# Redesigning an antibody against PrtN, replacement by replacement

PrtN is the pyocin activator protein of Gammaproteobacteria. The site in question is a methionine-rich stretch of helix and loop, next to a helix carrying acidic side chains.

Target sequence: MTGRTARNTNNLLSTKAMLAGMFGMKPCIPLDEIATEFLDISIKTAQRKARLNELPFPTFRLGISQKSPWYVNLDDLAIYIDERSSSARKAWQRAMI

Starting antibody Fv: VH: QVQLQESGPGLVKPSETLSLTCTVSGFFILLDSIHWVRQAPGKGLEWLGVIAGSGSSNYNTPFTSRLTISVDTSKNQFSLKLSSVTAADTAVYYCARNPYLPFDHWGQGTLVTVSS VL: EIVLTQSPDFQSVTPKEKVTITCRASQSVSRYLHWYQQKPDQSPKLLIKHASSSVSGIPSRFSGSGSGTDFTLTINSLEAEDAATYYCQQNFGLSFTFGQGTKLEIK

Computed backbone of the complex, before any changes:
């Protein structure tokens, strides 16, 4: 790939880098922190969906308690956001034709 | 029970390095982060930077050349070093935890005075 | 960098009255805006998280509202113990920032 492609990617911070800054450089994000703003669902609904494997990305607990928090890997959240953005861009491009 | 405790010398001479330790307990530090925040006498809160228990860090831009934040997970300790201090670095220094983005637990703070 | 500007810097208030404090962000922080209370010689204490969510152990007279760039902390019936400095704080950008603070005194 030539300098045009490299210039475009060099001018933008990656989704992962932006998320890392927002979440205190943690590799895993508590699901409760993203339920409302990223998923537009209640914390209780997000937790139920995590238990049922119904979220659009993998989630996990680190403890064995039913009260242990659910987490998502920073990478998986970044991938989800990028996939949603890519789909939206394609739909927008079709509407502009 | 979550606990954070700052410690270090209360007096530092100009041009020297300020060194502080935050000793923590009651949470799983490998998946959490500790922030350092300071407050000059009579002034507001200033965020200095963050380190995750994994060792990844991010510093507030004005401090990138002078600030080092580190972690020793075997001792449950986070450390701050600020080099080349001046009177402007006189402040109460806090460590704080943010498991859910807001700072829900703060240490009691330690005053560091920079004076000859 | 996202700058948070609070208003007013200082307010002297009669007990039992309603107090409002505003925080304006230089760019959107979504709902990632939090409020803290700090009494003299004490550490800050979290009052409101994510713009408007309650925090366990905090009296119900404290409430928050807003999204994006404009946020408000409300104390619906001020008590003498509420004399303190109040800070907003955001964590949406790459660096965390605080507002300059609002000092409340009781008349």
């Amino acid at each position: 790939m030539t300098g045009r492609t490299a210039r475009n990617t060099n001018n933008l911070l990656s989704t992962k880098a932006m998320l890392a800054g927002m979440f205190g450089m943690k590799p895993c994000i508590p699901l409760d922190e993203i339920a409302t703003e990223f998923l537009d669902i209640s914390i209780k609904t997000a937790q139920r969906k995590a238990r049922l494997n119904e979220l659009p990305f993998p989630t996990f607990r680190l403890g064995i308690s039913q009260k242990s928090p659910w987490y998502v890997n920073l990478d998986d959240l970044a991938i989800y956001i990028d996939e949603r953005s890519s789909s939206a861009r394609k739909a927008w491009q079709r509407a502009m034709i | 029970q979550v606990q954070l405790q700052e410690s270090g010398p209360g007096l530092v001479k100009p041009s020297e390095t300020l060194s502080l330790t935050c000793t923590v307990s009651g949470f799983f530090i490998l998946l959490d982060s500790i922030h350092w925040v300071r407050q000059a006498p009579g002034k507001g809160l200033e965020w200095l930077g963050v380190i995750a228990g994994s060792g990844s860090s991010n510093y507030n831009t004005p401090f990138t050349s002078r600030l080092t934040i580190s972690v020793d997970t075997s001792k449950n300790q986070f450390s701050l070093k600020l080099s080349s201090v001046t009177a402007a670095d006189t402040a109460v220094y806090y460590c704080a935890r943010n498991p859910y983005l807001p700072f829900d637990h703060w240490g009691q703070g330690t005053l560091v005075t920079v004076s000859s | 960098e996202i700058v948070l500007t609070q208003s007013p810097d200082f307010q002297s208030v009669t007990p039992k009255e309603k107090v409002t404090i505003t925080c304006r962000a230089s760019q959107s922080v979504s709902r990632y805006l939090h409020w803290y209370q700090q009494k003299p010689d004490q550490s800050p204490k979290l009052l409101i998280k994510h713009a408007s969510s309650s925090v366990s152990g905090i009296p119900s007279r404290f409430s928050g509202s807003g999204s994006g760039t404009d946020f408000t902390l409300t104390i619906n019936s001020l008590e003498a113990e509420d004399a303190a400095t109040y800070y907003c704080q955001q964590n949406f950008g790459l660096s965390f920032t605080f507002g300059q603070g609002t000092k409340l005194e009781i008349k």

Every structure and every effect on binding here is a prediction, presumably a reasonable guess but never a measurement. Residues are numbered sequentially along each chain, not by an antibody scheme.

At the start, the heavy chain covers the target's G24–K26 loop and reaches target E33, while the light chain meets target M18, M22, E33 and E37. Each round modifies the reference, the best design so far, and is judged against it.

## Round 1: heavy-chain P99->K

In short, P99->K moves predicted binding in neither direction. Lysine keeps proline's hydrogen bond to target K26, which comes from the binder's backbone and so may depend little on the side chain. Neighbouring heavy-chain N98 loses its own bond to K26. The starting design remains the reference.

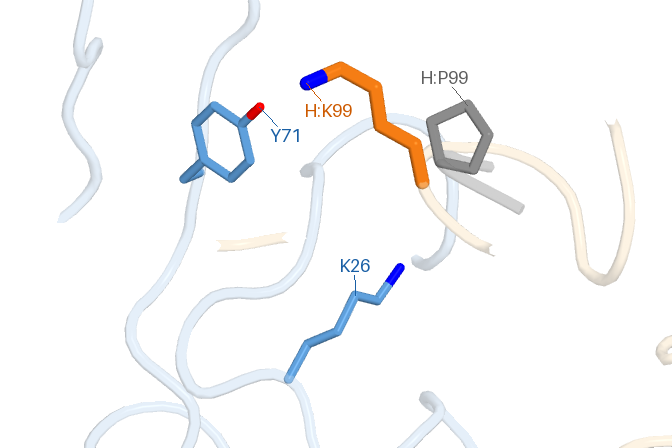
Heavy-chain P99->K near target K26 and Y71, with the old side chain gray, the new one orange and target residues blue. Each close-up shows one of several predicted models, with close polar atoms joined by dashes; the discussion ignores those that don't recur across predictions.

## Round 2: heavy-chain A52->V and S54->T, light-chain Y32->F

With these replacements, predicted affinity falls sharply, and none is kept. In the reference, heavy-chain A52 and S54 sit by target M25, while light-chain Y32 hydrogen-bonds to the backbone of target E33. The variant cannot be placed reliably, so crowding by the branched side chains and loss of the tyrosine hydroxyl are both possible causes.

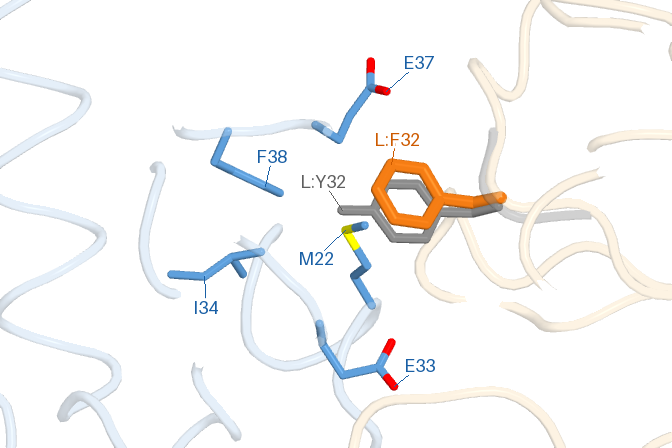
Light-chain Y32->F, overlaid on the reference pose near target M22, E33, E37 and F38.

## Round 3: heavy-chain S33->I

The takeaway for S33->I is that modelled binding deteriorates badly. Serine hydrogen-bonds to the backbone of target G24. Isoleucine is bulkier and has no hydroxyl, which may be why no convincing complex emerges. Serine stays.

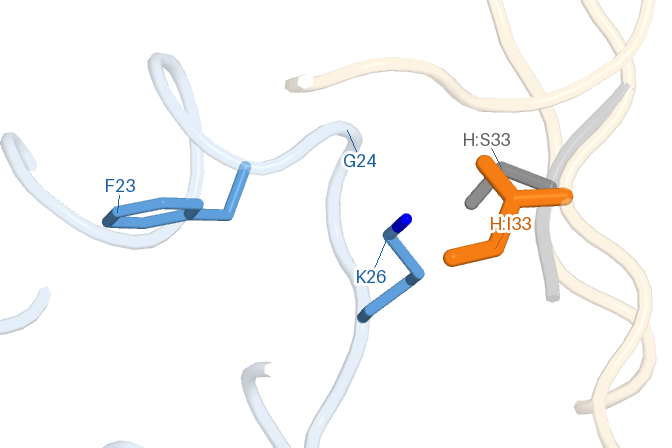
Heavy-chain S33->I, overlaid on the reference pose near target F23, G24 and K26.

## Round 4: heavy-chain F28->I and S56->N, light-chain F96->R

For this trio, the predicted direction of binding is downward. Heavy-chain N56 keeps serine's contact with target M25 and bonds to its backbone. Light-chain R96 likewise stays against target M22 and bonds to the backbone there and at G21.

However, heavy-chain I28 gives up a faint contact with target L62, and heavy-chain N98 and P99 lose their bonds to target K26. The new bonds may not repay the cost of shielding polar groups from water. The reference stands.

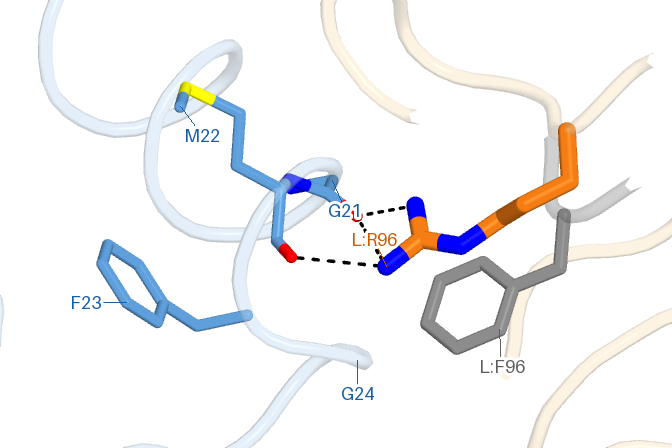
Light-chain F96->R beside target G21, M22, F23 and G24.

## Round 5: light-chain F92->R and L94->R

With both arginines, expected affinity drops steeply, and the pair is discarded. Light-chain F92 and L94 normally rest against target M22 and M18, respectively. Charged groups are probably poor partners for these greasy methionines, though there is no trustworthy structure to confirm it.

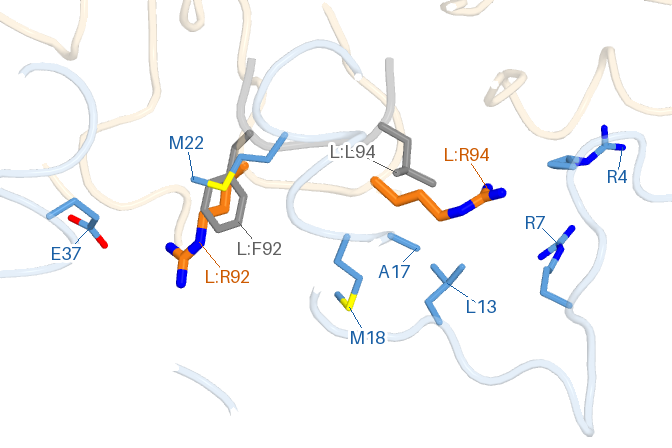
Light-chain F92->R and L94->R, with target residues including R4, R7, M18 and M22.

## Round 6: heavy-chain D32->E, light-chain S30->R and L94->R

Here the takeaway is much weaker predicted binding. In the reference, heavy-chain D32 grazes target K26, light-chain S30 hydrogen-bonds to target E37, and light-chain L94 meets target M18. The variant has no dependable placement and is dropped. L94->R recurs from round 5, making it a suspect, but neither round isolates it.

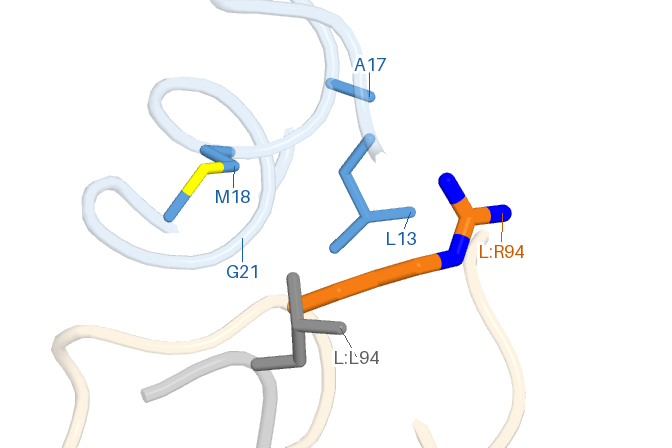
Light-chain L94->R with target L13, A17, M18 and G21.

## Round 7: light-chain F92->I

In sum, F92->I sends computed binding far downward. The phenylalanine ring lies against target M22, and with isoleucine the binding arrangement becomes uncertain. Being hydrophobic is apparently not enough: methionine often pairs well with a broad aromatic face. Phenylalanine is retained.

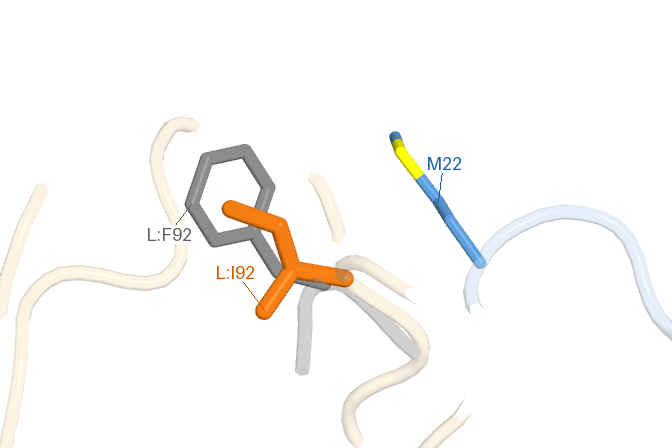
Light-chain F92->I, overlaid on the reference pose beside target M22.

## Round 8: heavy-chain Y100->F and P102->A

With Y100->F and P102->A, predicted affinity rises, and this becomes the reference. Tyrosine contacts target P30, D32 and E33; phenylalanine trades P30 for the hydrophobic I43 and bonds to E33 through its own backbone. Alanine loses proline's marginal contact with E33.

Nearby, heavy-chain L101 exchanges target E33 for M22, and the backbone bonds to target K26 disappear. The binder's loop seems to settle into better nonpolar contacts, though neither replacement can claim sole credit.

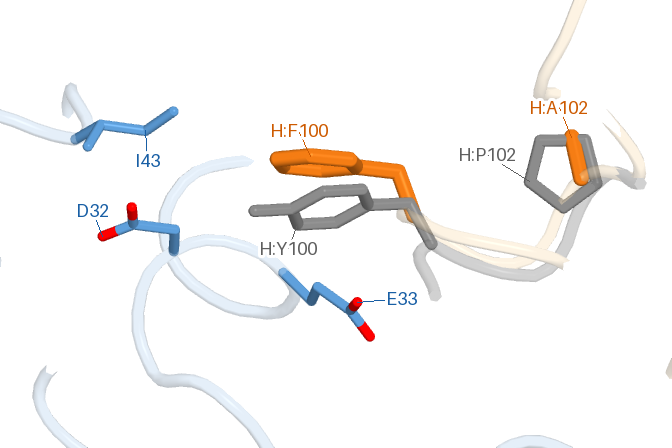
Heavy-chain Y100->F and P102->A near target D32, E33 and I43, with the old binder overlaid on the new pose.

## Round 9: heavy-chain L31->F and F100->D, light-chain Y32->V

The upshot for this set is a severe loss of modelled binding, with no credible complex. Phenylalanine may crowd the spot where heavy-chain L31 meets target C28, L62 and Y71. Aspartate would put negative charge beside target D32 and E33, and valine removes a ring from target M22. Any could be responsible, and none carries forward.

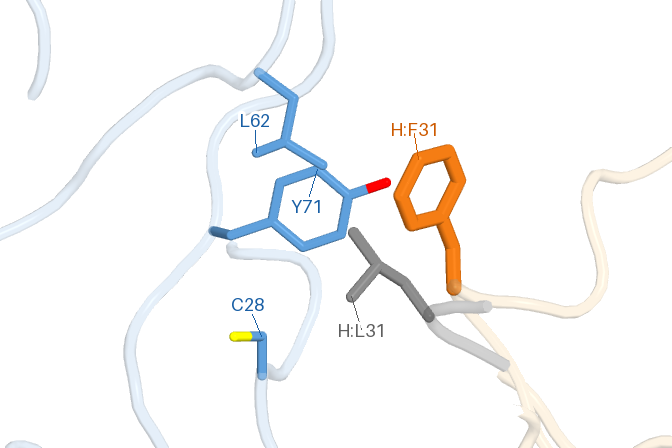
Heavy-chain L31->F, overlaid on the reference pose near target C28, L62 and Y71.

## Round 10: heavy-chain N98->Q and P99->K, light-chain Y32->F

For this combination, the predicted direction of binding is upward, and all three enter the reference. Heavy-chain N98 only brushes target M22, whereas the longer glutamine hydrogen-bonds to the target backbone at M22 and G24 and touches F23. Light-chain F32 keeps target M22 and adds F38, a natural partner for a nonpolar ring. Heavy-chain K99, like proline, just skims target E33.

The credit cannot be divided, but Y32->F now looks a less likely culprit for round 2.

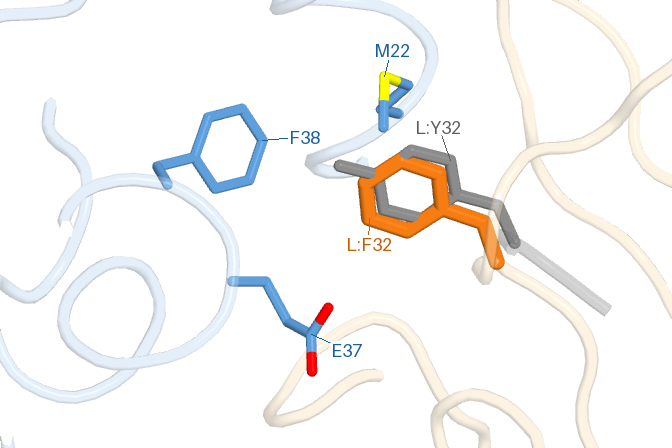
Light-chain Y32->F among target M22, E37 and F38.

## Round 11: heavy-chain L101->R, light-chain G93->F

With this pair, computed affinity falls a long way. Arginine forms a salt bridge with target E37 and keeps M22, but loses leucine's contact with F23. Phenylalanine reaches target M18 but gives up glycine's backbone bond to M22. Heavy-chain Q98 also loses target F23 and G24, and light-chain F32 loses target F38. The disturbed fit seems to outweigh the new charge pair, and the reference is unchanged.

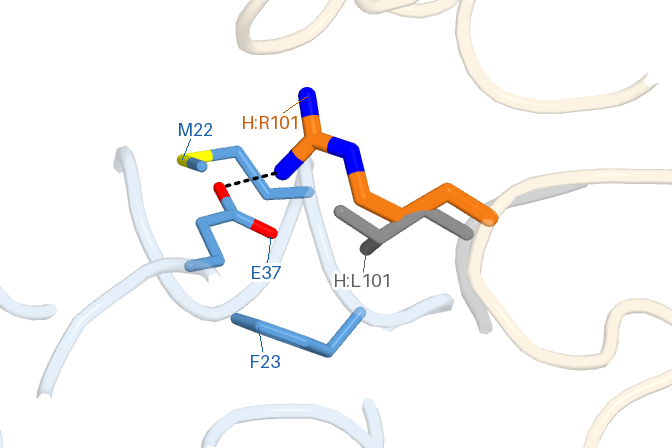
Heavy-chain L101->R beside target M22, F23 and E37.

## Round 12: heavy-chain D104->A

Here's the takeaway for D104->A: predicted binding improves, giving a new reference. The contacts don't explain it, since neither residue steadily touches the target and some packing elsewhere is lost. Removing a negative charge might ease the approach to an acidic site, but that is conjecture.

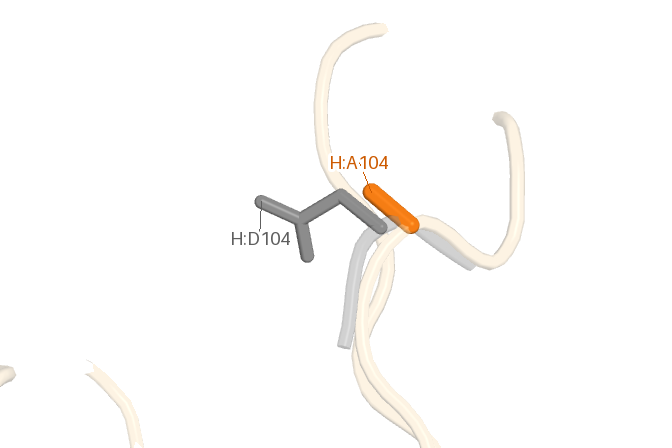
Heavy-chain D104->A, with no target residue close enough to draw.

## Round 13: heavy-chain D32->W and S33->D, light-chain R31->N

Taken together, these push expected binding steeply downward, leaving no reliable structure. Tryptophan adds bulk near target K26, aspartate cannot donate a hydrogen bond to target G24 as serine can, and asparagine cannot reproduce arginine's salt bridge with target E37. Each might contribute, and all are set aside.

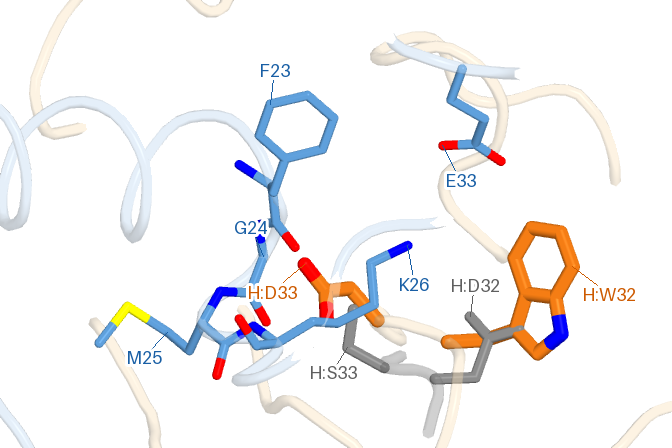
Heavy-chain D32->W and S33->D, overlaid on the reference pose near target F23 to K26 and E33.

## Round 14: heavy-chain D32->F, light-chain R31->K

With D32->F and R31->K, predicted affinity falls heavily, so neither is adopted. The contacts offer no clear reason: lysine preserves the salt bridge with target E37, and phenylalanine grazes target K26 just as aspartate does. Heavy-chain D32 might support its own loop or attract K26 from a distance, but it is not tested alone.

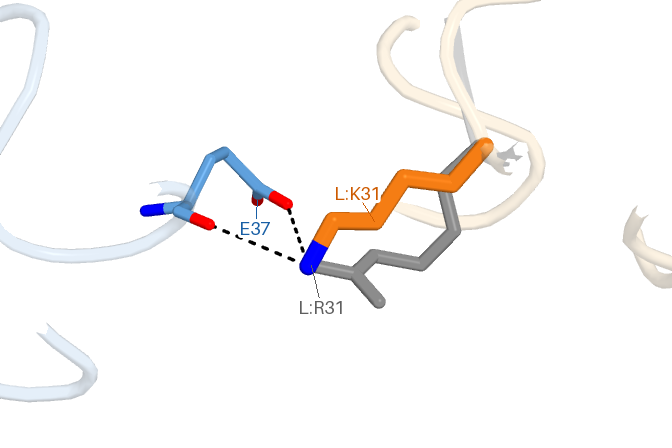
Light-chain R31->K beside target E37.

## Round 15: heavy-chain F100->H

The message from F100->H is that modelled binding deteriorates. Histidine still lies against target D32 and E33, but loses target I43 and the backbone bond to E33. A smaller, more polar ring probably fills this spot less well. Phenylalanine stays.

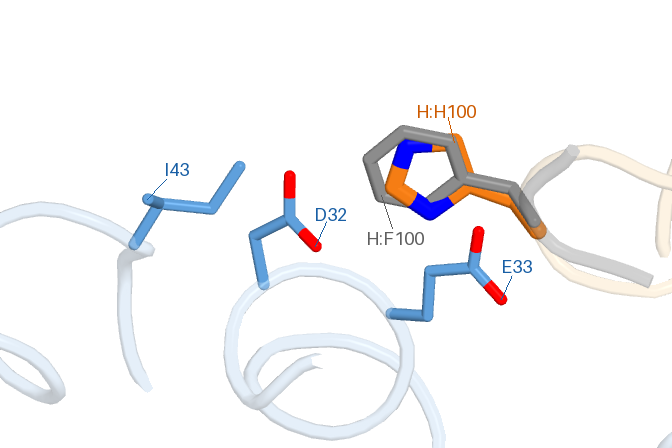
Heavy-chain F100->H near target D32, E33 and I43.

## Round 16: heavy-chain S33->E and S54->I

For this pair, the predicted direction of binding is sharply downward, and the reference holds. Heavy-chain S33 bonds to target G24 and heavy-chain S54 sits against target P27, while the variant finds no clear seat. Every variant that enlarges either serine fares badly, suggesting little spare room along this target loop.

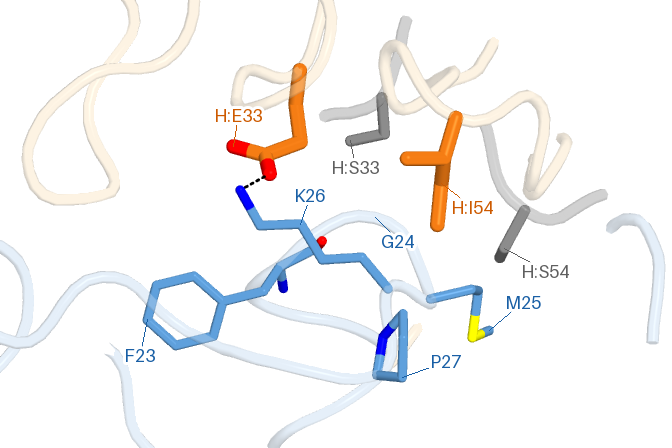
Heavy-chain S33->E and S54->I with target F23 to P27.

## Round 17: light-chain R31->N

With R31->N, predicted affinity stays about where it is, and the reference keeps arginine. Asparagine swaps the salt bridge with target E37 for a hydrogen bond, while light-chain F92 slips off target M22. A charge at light-chain 31 therefore looks optional, pointing to the heavy-chain replacements as the likelier trouble in round 13.

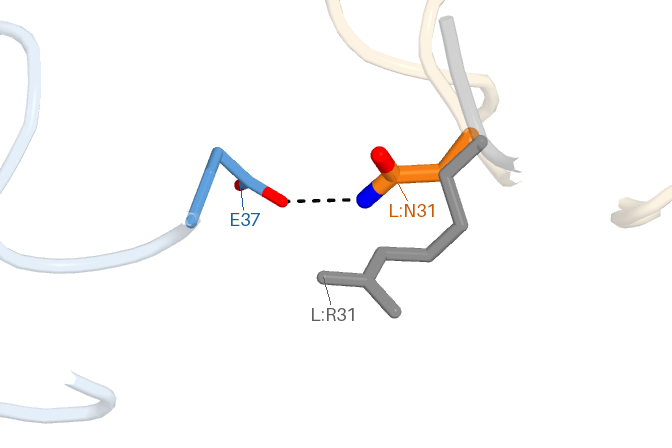
Light-chain R31->N beside target E37.

## What PrtN wants from a binder

The best design comes from round 12 and carries heavy-chain N98->Q, P99->K, Y100->F, P102->A and D104->A, plus light-chain Y32->F. Its interface is confidently modelled, and it is predicted to bind far better than the start.

Final sequence: VH: QVQLQESGPGLVKPSETLSLTCTVSGFFILLDSIHWVRQAPGKGLEWLGVIAGSGSSNYNTPFTSRLTISVDTSKNQFSLKLSSVTAADTAVYYCARQKFLAFAHWGQGTLVTVSS VL: EIVLTQSPDFQSVTPKEKVTITCRASQSVSRFLHWYQQKPDQSPKLLIKHASSSVSGIPSRFSGSGSGTDFTLTINSLEAEDAATYYCQQNFGLSFTFGQGTKLEIK

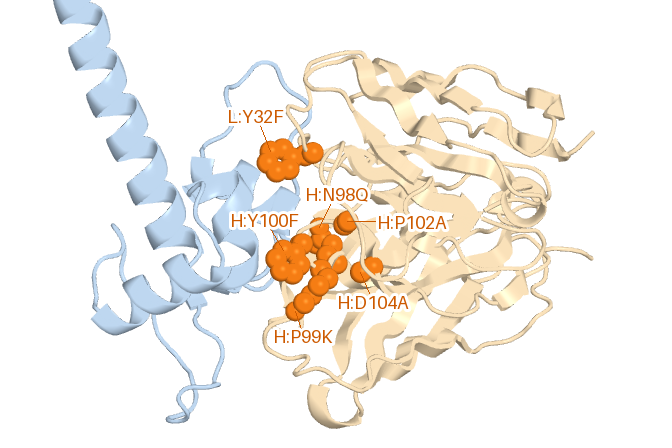
The final complex, with the target pale blue, the binder pale orange and the changed side chains as orange spheres.

The predictions favor a nonpolar cluster around target M22, F23 and F38, built from aromatic rings at light-chain 32 and 92 and leucine at heavy-chain 101. Phenylalanine at heavy-chain 100 reaches target I43, while leucines at heavy-chain 31 and light-chain 94 cover target L62 and L13, respectively.

Along the target's G24–P27 loop, they favor small residues at heavy-chain 33, 52 and 54, with heavy-chain S33 and Q98 hydrogen-bonding to the target backbone. The acidic helix takes polar or positive partners: heavy-chain K99 forms a salt bridge with target E33 in the final model, and either arginine or asparagine at light-chain 31 serves target E37. Alanine is preferred to aspartate at heavy-chain 104.

The clearest things to avoid are isoleucine at heavy-chain 33 or light-chain 92 and histidine at heavy-chain 100, each tested alone. Combined replacements also argue, less firmly, against replacing heavy-chain D32 or putting arginine into the methionine-facing positions, even where it adds a hydrogen bond or salt bridge.